Researcher: The target is an antibiotic biosynthesis monooxygenase family protein from Actinomycetes.

Target sequence: MITLDGFDGALPLPAQLDALDIDQLGGAVTVVNVFVAPEGKKEEVVAAWTLDAKIMQAQQGYVRAQLYSAPGDSPVLVNVAVWESAAALATAINNIEFRQTLARYPDGTISHPQMVQPVAIPGVCGT

Starting antibody Fv, numbered sequentially along each chain: VH: EVQLVESGGGLIQPGGSLRLSCAASGLTFSNYGLSWVRQAPGKGLEWVSVLYGSTYSKYAGSVKGRFTISRDNSKNTLYLQMNSLRAEDTAVYYCARSGYTYYFDVWGQGTTVTVSS VL: DIQMTQSPSSLSASVGDRVTITCRASQSVNQGVNWYQQKPGKAPKLLIYANNLLESGVPSRFSGSGSGTDFTLTISSLQPEDFATYYCQQDIILIPPTFGPGTKVDIK

Structure prediction before any mutation:
Amino acid sequence: MITLDGFDGALPLPAQLDALDIDQLGGAVTVVNVFVAPEGKKEEVVAAWTLDAKIMQAQQGYVRAQLYSAPGDSPVLVNVAVWESAAALATAINNIEFRQTLARYPDGTISHPQMVQPVAIPGVCGT
Amino acid sequence: EVQLVESGGGLIQPGGSLRLSCAASGLTFSNYGLSWVRQAPGKGLEWVSVLYGSTYSKYAGSVKGRFTISRDNSKNTLYLQMNSLRAEDTAVYYCARSGYTYYFDVWGQGTTVTVSS
Amino acid sequence: DIQMTQSPSSLSASVGDRVTITCRASQSVNQGVNWYQQKPGKAPKLLIYANNLLESGVPSRFSGSGSGTDFTLTISSLQPEDFATYYCQQDIILIPPTFGPGTKVDIK
């Protein structure tokens, strides 16, 4: 069973969407999801993520995703996924097949998802 | 194990106020959501309110503007402040933890609120 | 909001019987439903989430199925501890969660 846990002051992804007026939120959204695998189970987390990514690839408004692995013995994986809109993301996480993949993660897996959008800082990023 | 223990129920007259408490304990504490779910006598279950972390709350339309959910982090306790109580607020009030979405995987034993003249 | 209904409202059955309880949503519930068991004087207990996934510690005689607006809880061989009231519940994101009115399963 995966534990979906927020950082201090953060919301789980469904609550992040629920807290917004997603019809007024313009533009693409990015989900950054930090996983902490249980001891010795990092490859099982990759396998479970692969199943959920295949489901998400088929959803309306999916753009792309990349899974990153922390090098060495670290249990950390980071997923960065882009969606055309918050509404598309909300529909995708309401998909029954996706919800069922959460049970395939090894017991003790922790996930810290955060929806973000680019910040444009002239001369630095996002311009 | 997460354990939830409710308290603060009682008999109150219409228009009165009451504060319910839910003490949380266990090895793992999820901040996905702590909810209040109520059950009127002989009736089904009705979701009342949720608090995510310390900053986001949501209410059922039937209680919005009258009830306030909050948390004291130092006591690991969830509260429901109930104002302008009505007869239809009579119920057993459960504290419940939400999973990924609003499925409730841990429940307290409930505390009874009776609103009558 | 999405209204949930259940059928039957009550039933009588014997130990060993196969029991089927249905749940209907007023609109399509693409993400499936959750199921709870409640015994008199006790809090509800989650049985099934995400339509057909068993909560930890729930016996395999419980199963869920269905899609769209129609969902089913099945108990393949009723045991003495299964006499209780059963509730279905939708949890679509962005919509307040709602429960069915319950189905009482009594000993015959």
């Amino acid at each position: 069973m995966i534990t979906l846990d927020g950082f201090d002051g953060a919301l789980p992804l469904p609550a992040q969407l629920d807290a917004l007026d997603i019809d007024q939120l313009g533009g693409a959204v990015t989900v950054v999801n930090v996983f902490v695998a249980p001891e010795g189970k990092k490859e099982e987390v990759v396998a479970a993520w692969t199943l959920d990514a295949k489901i998400m690839q088929a959803q309306q408004g999916y753009v792309r995703a990349q899974l990153y692995s922390a090098p060495g013995d670290s249990p950390v994986l980071v997923n960065v996924a882009v969606w055309e809109s918050a509404a598309a993301l909300a529909t995708a996480i309401n998909n029954i097949e996706f919800r069922q993949t959460l049970a395939r993660y090894p017991d003790g897996t922790i996930s810290h998802p955060q929806m973000v959008q680019p910040v444009a800082i002239p001369g630095v990023c996002g311009t | 194990e997460v354990q939830l223990v409710e308290s603060g129920g009682g008999l109150i007259q219409p228009g009165g106020s009451l504060r319910l408490s839910c003490a949380a304990s266990g090895l793992t504490f999820s901040n996905y959501g702590l909810s209040w779910v109520r059950q009127a006598p002989g009736k089904g279950l009705e979701w009342v309110s949720v608090l995510y972390g310390s900053t986001y709350s949501k209410y059922a339309g039937s209680v919005k503007g009258r009830f306030t959910i909050s948390r004291d982090n130092s006591k690991n306790t969830l509260y429901l402040q109930m104002n302008s109580l009505r007869a239809e607020d009579t119920a057993v009030y459960y504290c419940a933890r939400s999973g990924y979405t609003y499925y409730f995987d841990v429940w307290g034993q409930g505390t009874t609120v009776t609103v009558s003249s | 909001d999405i209204q949930m209904t259940q059928s039957p409202s009550s039933l009588s059955a014997s130990v060993g019987d196969r029991v089927t309880i249905t749940c209907r949503a007023s609109q399509s519930v693409n993400q499936g439903v959750n199921w709870y068991q409640q015994k008199p004087g006790k809090a509800p207990k989650l049985l099934i989430y995400a339509n057909n996934l068993l909560e930890s510690g729930v016996p395999s005689r419980f199963s869920g199925s269905g899609s769209g607006t129609d969902f089913t809880l099945t108990i393949s061989s009723l045991q003495p501890e299964d006499f209780a009231t059963y509730y279905c519940q939708q949890d679509i994101i962005l919509i307040p969660p709602t429960f069915g009115p319950g189905t009482k399963v009594d000993i015959k």

Modeller: All structures here are computer models, and every effect on binding is predicted from them rather than measured.

Researcher: The first trial puts lysine in place of VH Tyr100, in CDR-H3. What happens?

Modeller: Predicted affinity holds steady, and the starting design remains the running best. The tyrosine lies against the target's Leu4, Pro14, Phe98 and Leu102, whereas lysine only grazes Pro14. VH Thr101 also loses its hydrogen bond to target Arg99. A new backbone hydrogen bond between VL Gln31 and target Asn94 may offset these losses.

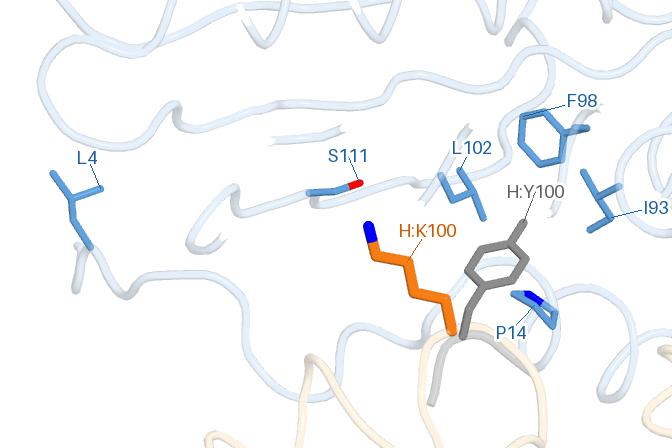
Lysine in place of VH Tyr100 near target Leu4, Pro14, Phe98 and Leu102, with the old side chain gray, the new one orange and target residues blue. Throughout, dashed lines are the polar contacts of just the one model drawn; a bond that most other predictions lack is treated as absent in the text.

Researcher: What about tyrosine in place of VL Ile93, in CDR-L3?

Modeller: There is no real difference in predicted affinity, so the change is not kept. Isoleucine touches the target's Pro14, Ile93 and Asn94, with a backbone hydrogen bond to Asn94. Tyrosine retains only Pro14, and the binder settles differently, losing contact between VH Tyr52 and target Ala15, among others. The contacts don't explain why this costs so little.

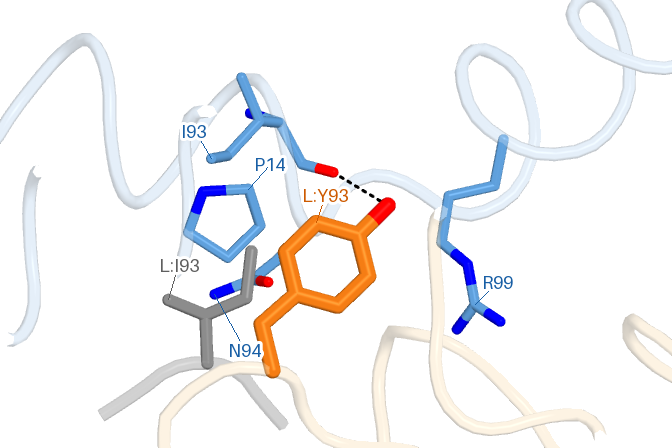
Tyrosine in place of VL Ile93, with target Pro14, Ile93, Asn94 and Arg99.

Researcher: And leucine in place of VH Tyr32, in CDR-H1?

Modeller: Predicted affinity stays about level, and the running best stands. The tyrosine just brushes target Asp5, and leucine makes no consistent contact, so this position seems peripheral. VH Tyr100 loses touch with target Leu4, at no apparent cost.

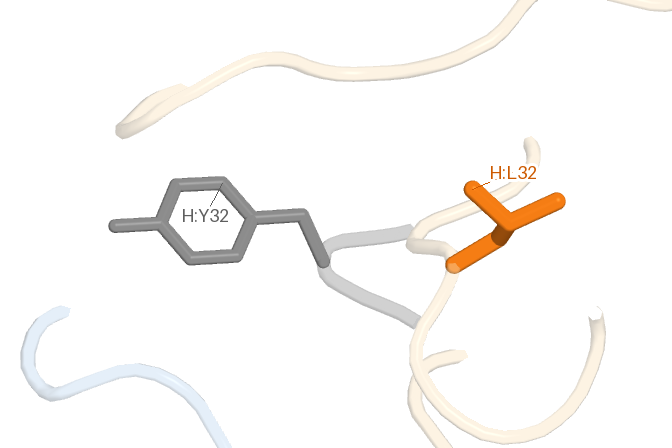
Leucine in place of VH Tyr32, with the old binder laid onto the new pose and no target residue close enough to draw.

Researcher: Suppose phenylalanine goes in place of VH Tyr100.

Modeller: Predicted affinity rises, making this the running best. The ring keeps the target's Pro14, Phe98 and Leu102, gives up Leu4, and adds Ile93 and Arg99. Without a hydroxyl, it probably fits this largely nonpolar patch more comfortably, although the tolerance of lysine shows that a ring is not essential. Elsewhere, VL Gln31 gains a backbone hydrogen bond to target Asn94, and VL Ile93 trades its packing against Asn94 for target Ala90.

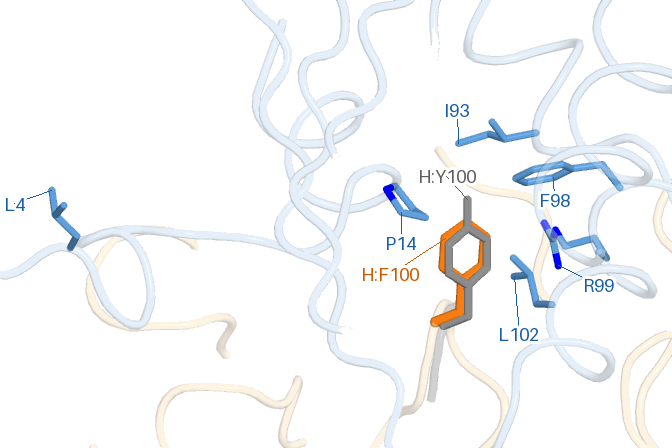
Phenylalanine in place of VH Tyr100, with target Leu4, Pro14, Ile93, Phe98, Arg99 and Leu102.

Researcher: With VH Phe100 carried forward, how does glutamine fare in place of VL Asp91, in CDR-L3?

Modeller: Predicted affinity falls sharply, so aspartate stays. It forms a salt bridge with target Arg99, while neutral glutamine makes only glancing contact with that residue. The binder moves, and a new backbone hydrogen bond between VL Gln31 and Arg99 does not rescue it. The likely lesson is that this arginine needs a negatively charged partner.

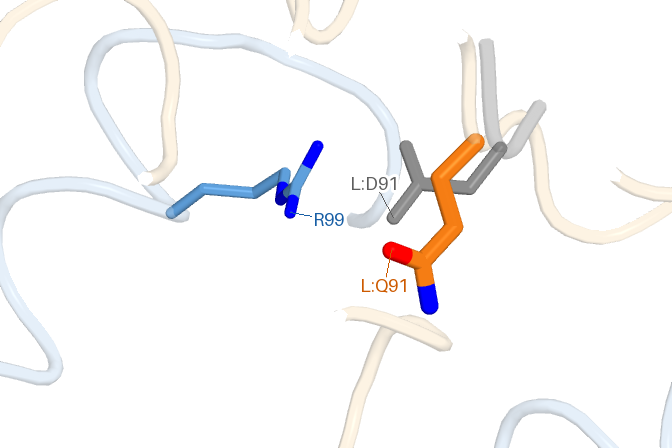
Glutamine in place of VL Asp91, with target Arg99.

Researcher: What does alanine do in place of VL Leu94, in the same loop?

Modeller: It brings a fall in predicted affinity and is dropped. Leucine reaches the target's Leu17, Asp18 and Ile22, but alanine reaches only Asp18. The hydrogen bond from VH Thr101 to target Arg99 also disappears. A methyl group seems too short to cover the nonpolar surface here.

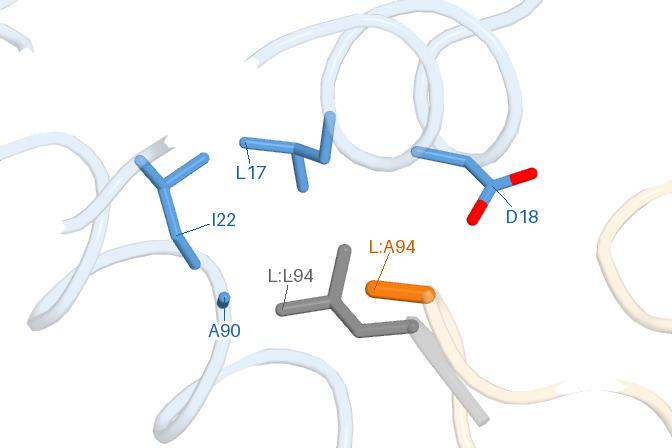
Alanine in place of VL Leu94, with target Leu17, Asp18, Ile22 and Ala90.

Researcher: In CDR-H2, what follows from lysine in place of VH Tyr52?

Modeller: Predicted affinity falls a long way, and the running best is unchanged. In that design the tyrosine rests on the target's Leu11, Pro12 and Ala15. With lysine, the model cannot place the binder reliably, so there are no new contacts to interpret. A flexible, charged side chain is plausibly a poor substitute for a flat ring on that nonpolar surface.

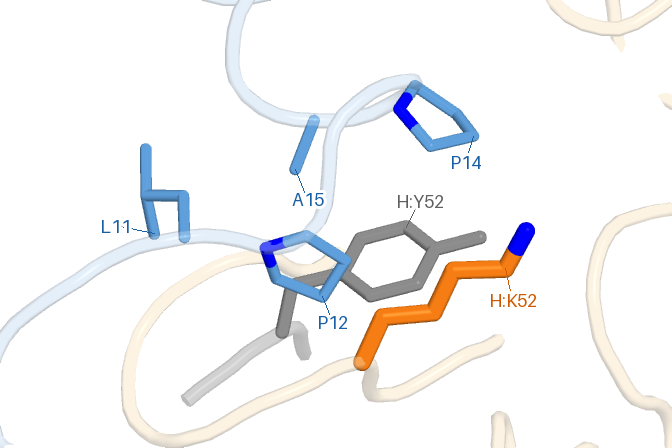
Lysine in place of VH Tyr52, with target Leu11, Pro12, Pro14 and Ala15.

Researcher: And phenylalanine in place of VH Tyr52?

Modeller: Predicted affinity falls here too, though less than with lysine, so tyrosine is retained. Phenylalanine covers the same target residues, Leu11, Pro12 and Ala15. Farther off, VL Gln31 loses its backbone hydrogen bond to target Asn94, and VL Ile93 switches from target Ala90 back to Asn94. The hydroxyl appears to matter, but the contacts show no hydrogen bond from it to the target that would explain why.

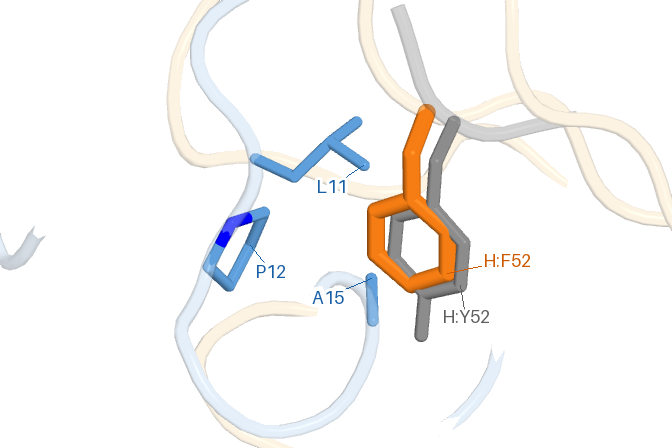
Phenylalanine in place of VH Tyr52, with target Leu11, Pro12 and Ala15.

Researcher: How about tyrosine in place of VL Gly32, in CDR-L1?

Modeller: The fall in predicted affinity is large, and the change is discarded. Glycine only skims target Ile96, and the tyrosine variant has no trustworthy binding arrangement. The long, rigid ring may not fit the available space, though that is only an inference.

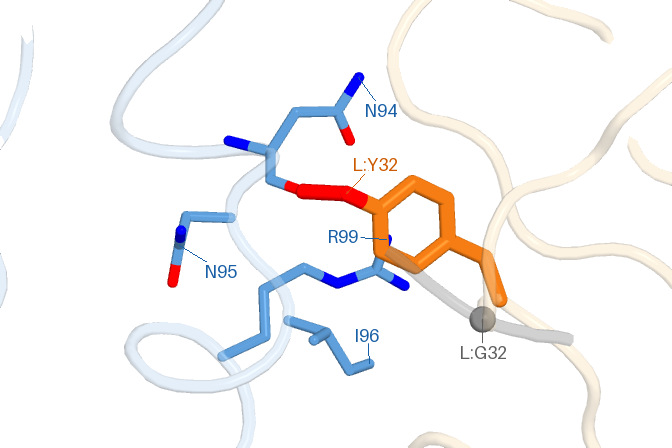
Tyrosine in place of VL Gly32, with target Asn94, Asn95, Ile96 and Arg99.

Researcher: What comes of serine in place of VH Tyr56, in CDR-H2?

Modeller: Predicted affinity falls steeply, so tyrosine stays. It lies across the target's Leu11, Asp18 and Ala19 and forms a hydrogen bond with Asp18. With serine, the binder's placement becomes uncertain. Serine has a hydroxyl too, but presumably lacks both the reach and the broad face needed to do the same job.

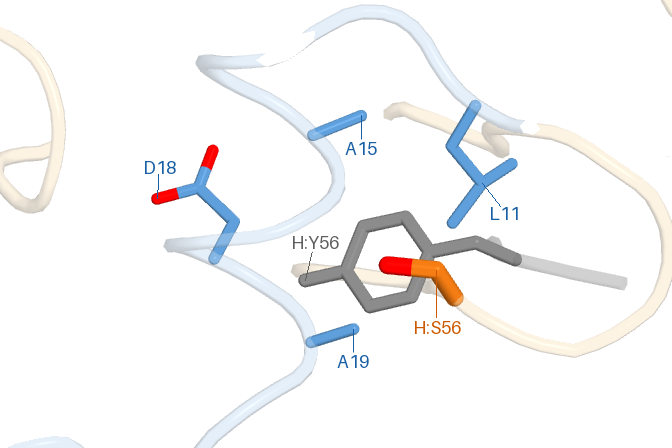
Serine in place of VH Tyr56, with target Leu11, Ala15, Asp18 and Ala19.

Researcher: And methionine in place of VL Asn51, in CDR-L2?

Modeller: This time predicted affinity rises, giving a new running best. Asparagine sits against target Ile96, while methionine only lightly meets Gln100, so direct contact does not explain the gain. The binder repositions, with VL Gln31 leaving target Asn94 for Ile96, VL Ile93 regaining its packing against Asn94, and VH Phe100 reaching target Leu4. VH Tyr52 loses target Leu11. A nonpolar residue here may help indirectly, through that rearrangement.

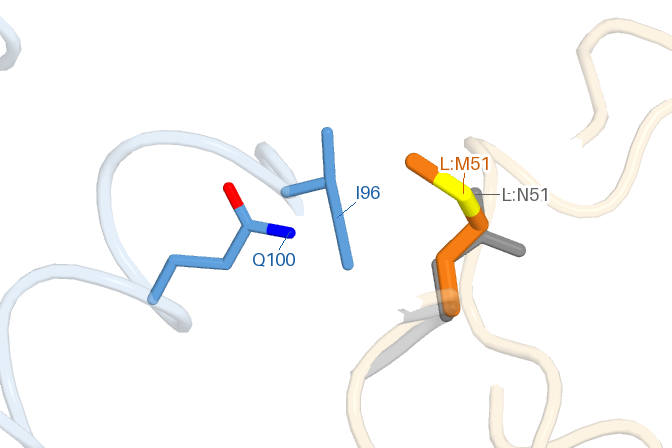
Methionine in place of VL Asn51, with target Ile96 and Gln100.

Researcher: On the design with VH Phe100 and VL Met51, what does leucine do in place of VL Gly32?

Modeller: Predicted affinity rises substantially, and this becomes the running best. Where glycine hardly reaches the target's Ile96 and Arg99, leucine nestles against both and against Asn94. VL Asn30 gains a hydrogen bond to the Asn94 backbone, VL Ile92 takes over packing against Asn94 from VL Ile93, and the latter returns to target Ala90. Leucine probably fills a gap that suits a medium-sized aliphatic group better than a ring. Tyrosine was tried before VL Met51 arrived, however, so the comparison is imperfect.

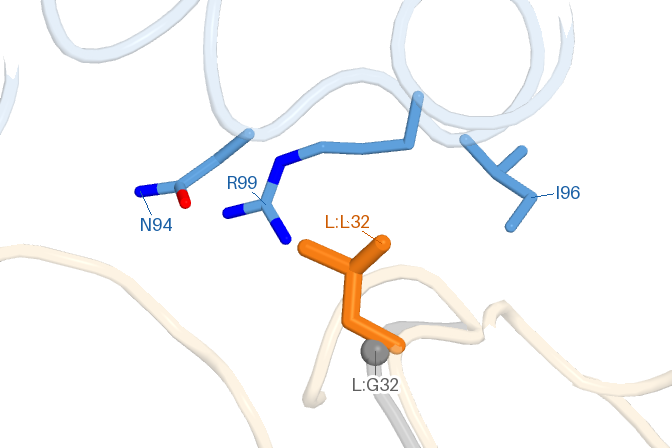
Leucine in place of VL Gly32, with target Asn94, Ile96 and Arg99.

Researcher: Keeping VL Leu32, what about leucine in place of VL Met51?

Modeller: Predicted affinity is essentially unchanged, and methionine remains. Both side chains make only slight contact with the target's Ile96 and Gln100, which suggests that nothing here depends on methionine's particular shape or its sulfur.

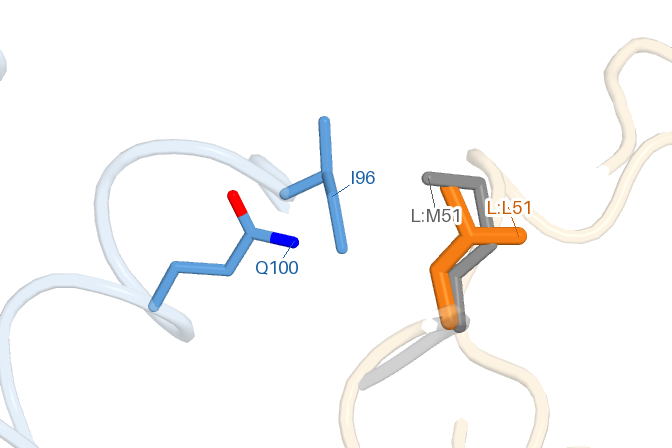
Leucine in place of VL Met51, with target Ile96 and Gln100.

Researcher: How does asparagine fare in place of VH Ser98, in CDR-H3?

Modeller: It leaves predicted affinity about where it was and is not adopted. Neither residue has a lasting contact with the target, so exchanging these small polar groups probably alters little at the interface.

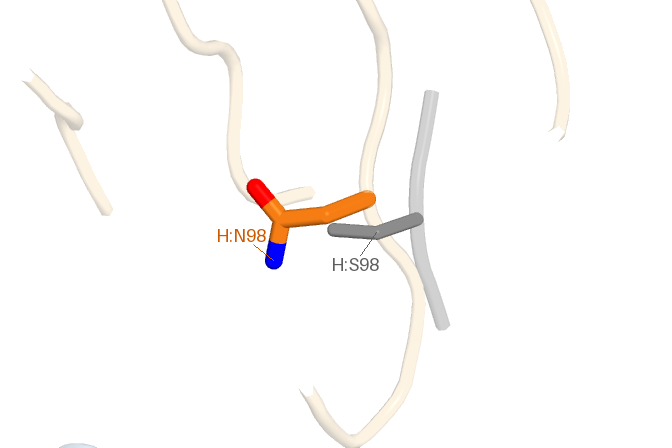
Asparagine in place of VH Ser98, with no target residue close enough to draw.

Researcher: And methionine in place of VL Ile92, in CDR-L3?

Modeller: Predicted affinity neither rises nor falls appreciably, so isoleucine stays. Each lies against target Asn94, and a branched or a straight nonpolar chain seems to serve equally well.

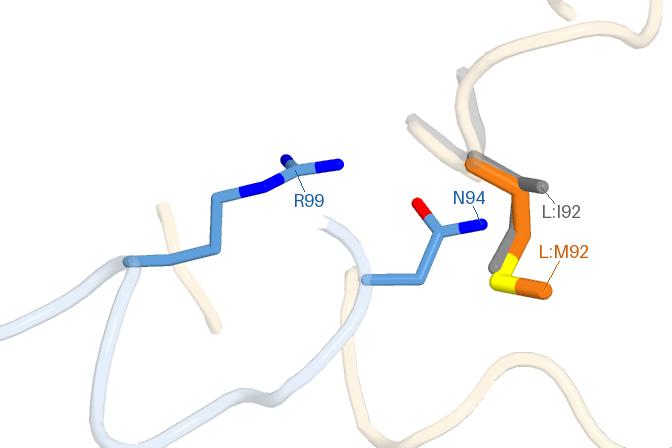
Methionine in place of VL Ile92, with target Asn94 and Arg99.

Researcher: What happens with isoleucine in place of VH Ser30, in CDR-H1?

Modeller: Predicted affinity is much the same, and the running best holds. Serine has no regular contact with the target, and isoleucine merely grazes its Asp8. A passing touch on a charged residue probably offers a nonpolar group little.

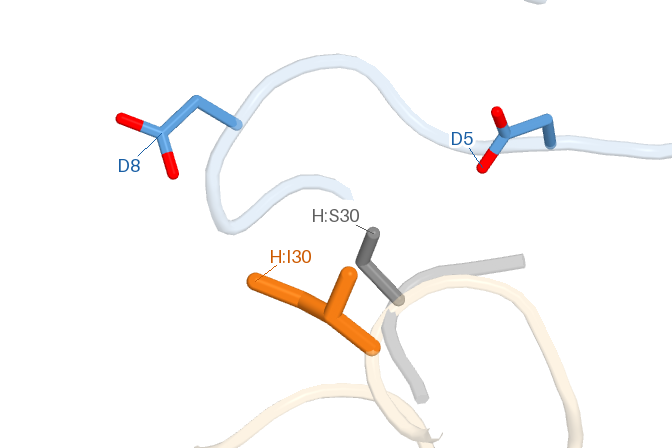
Isoleucine in place of VH Ser30, with target Asp5 and Asp8.

Researcher: Which design comes out best overall?

Modeller: The one carrying VH Phe100, VL Met51 and VL Leu32. Its predicted affinity is far above that of the start, and its interface is modelled with confidence.

Final sequences: VH: EVQLVESGGGLIQPGGSLRLSCAASGLTFSNYGLSWVRQAPGKGLEWVSVLYGSTYSKYAGSVKGRFTISRDNSKNTLYLQMNSLRAEDTAVYYCARSGFTYYFDVWGQGTTVTVSS VL: DIQMTQSPSSLSASVGDRVTITCRASQSVNQLVNWYQQKPGKAPKLLIYAMNLLESGVPSRFSGSGSGTDFTLTISSLQPEDFATYYCQQDIILIPPTFGPGTKVDIK

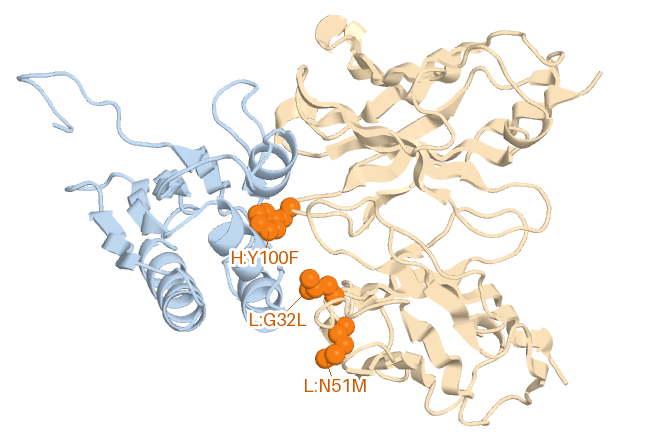
The whole final complex, with the target pale blue, the binder pale orange and the side chains that differ from the start shown as orange spheres.

Researcher: What does this target want from a binder?

Modeller: The predictions favor a grip on two largely helical stretches. Along the target's Leu11 to Ala19, they favor tyrosines at VH 52 and 56 and a leucine-sized nonpolar group at VL 94. Target Asp18 takes a hydrogen bond from VH Tyr56 and a salt bridge from VH Lys58, though that lysine was never varied.

Along the target's Ala90 to Leu102, they favor aspartate at VL 91 to pair with Arg99, leucine at VL 32 against Asn94, Ile96 and Arg99, and methionine or leucine nearby at VL 51. Between the stretches, phenylalanine at VH 100 best suits the target's Pro14, Ile93, Phe98 and Leu102.

They argue against neutralizing VL Asp91, shrinking VH Tyr56 or VL Leu94, replacing VH Tyr52 with lysine or even phenylalanine, and putting tyrosine at VL 32. The changes tried at VH 30, 32 and 98, which have little or no contact with the target, offer no predicted gain.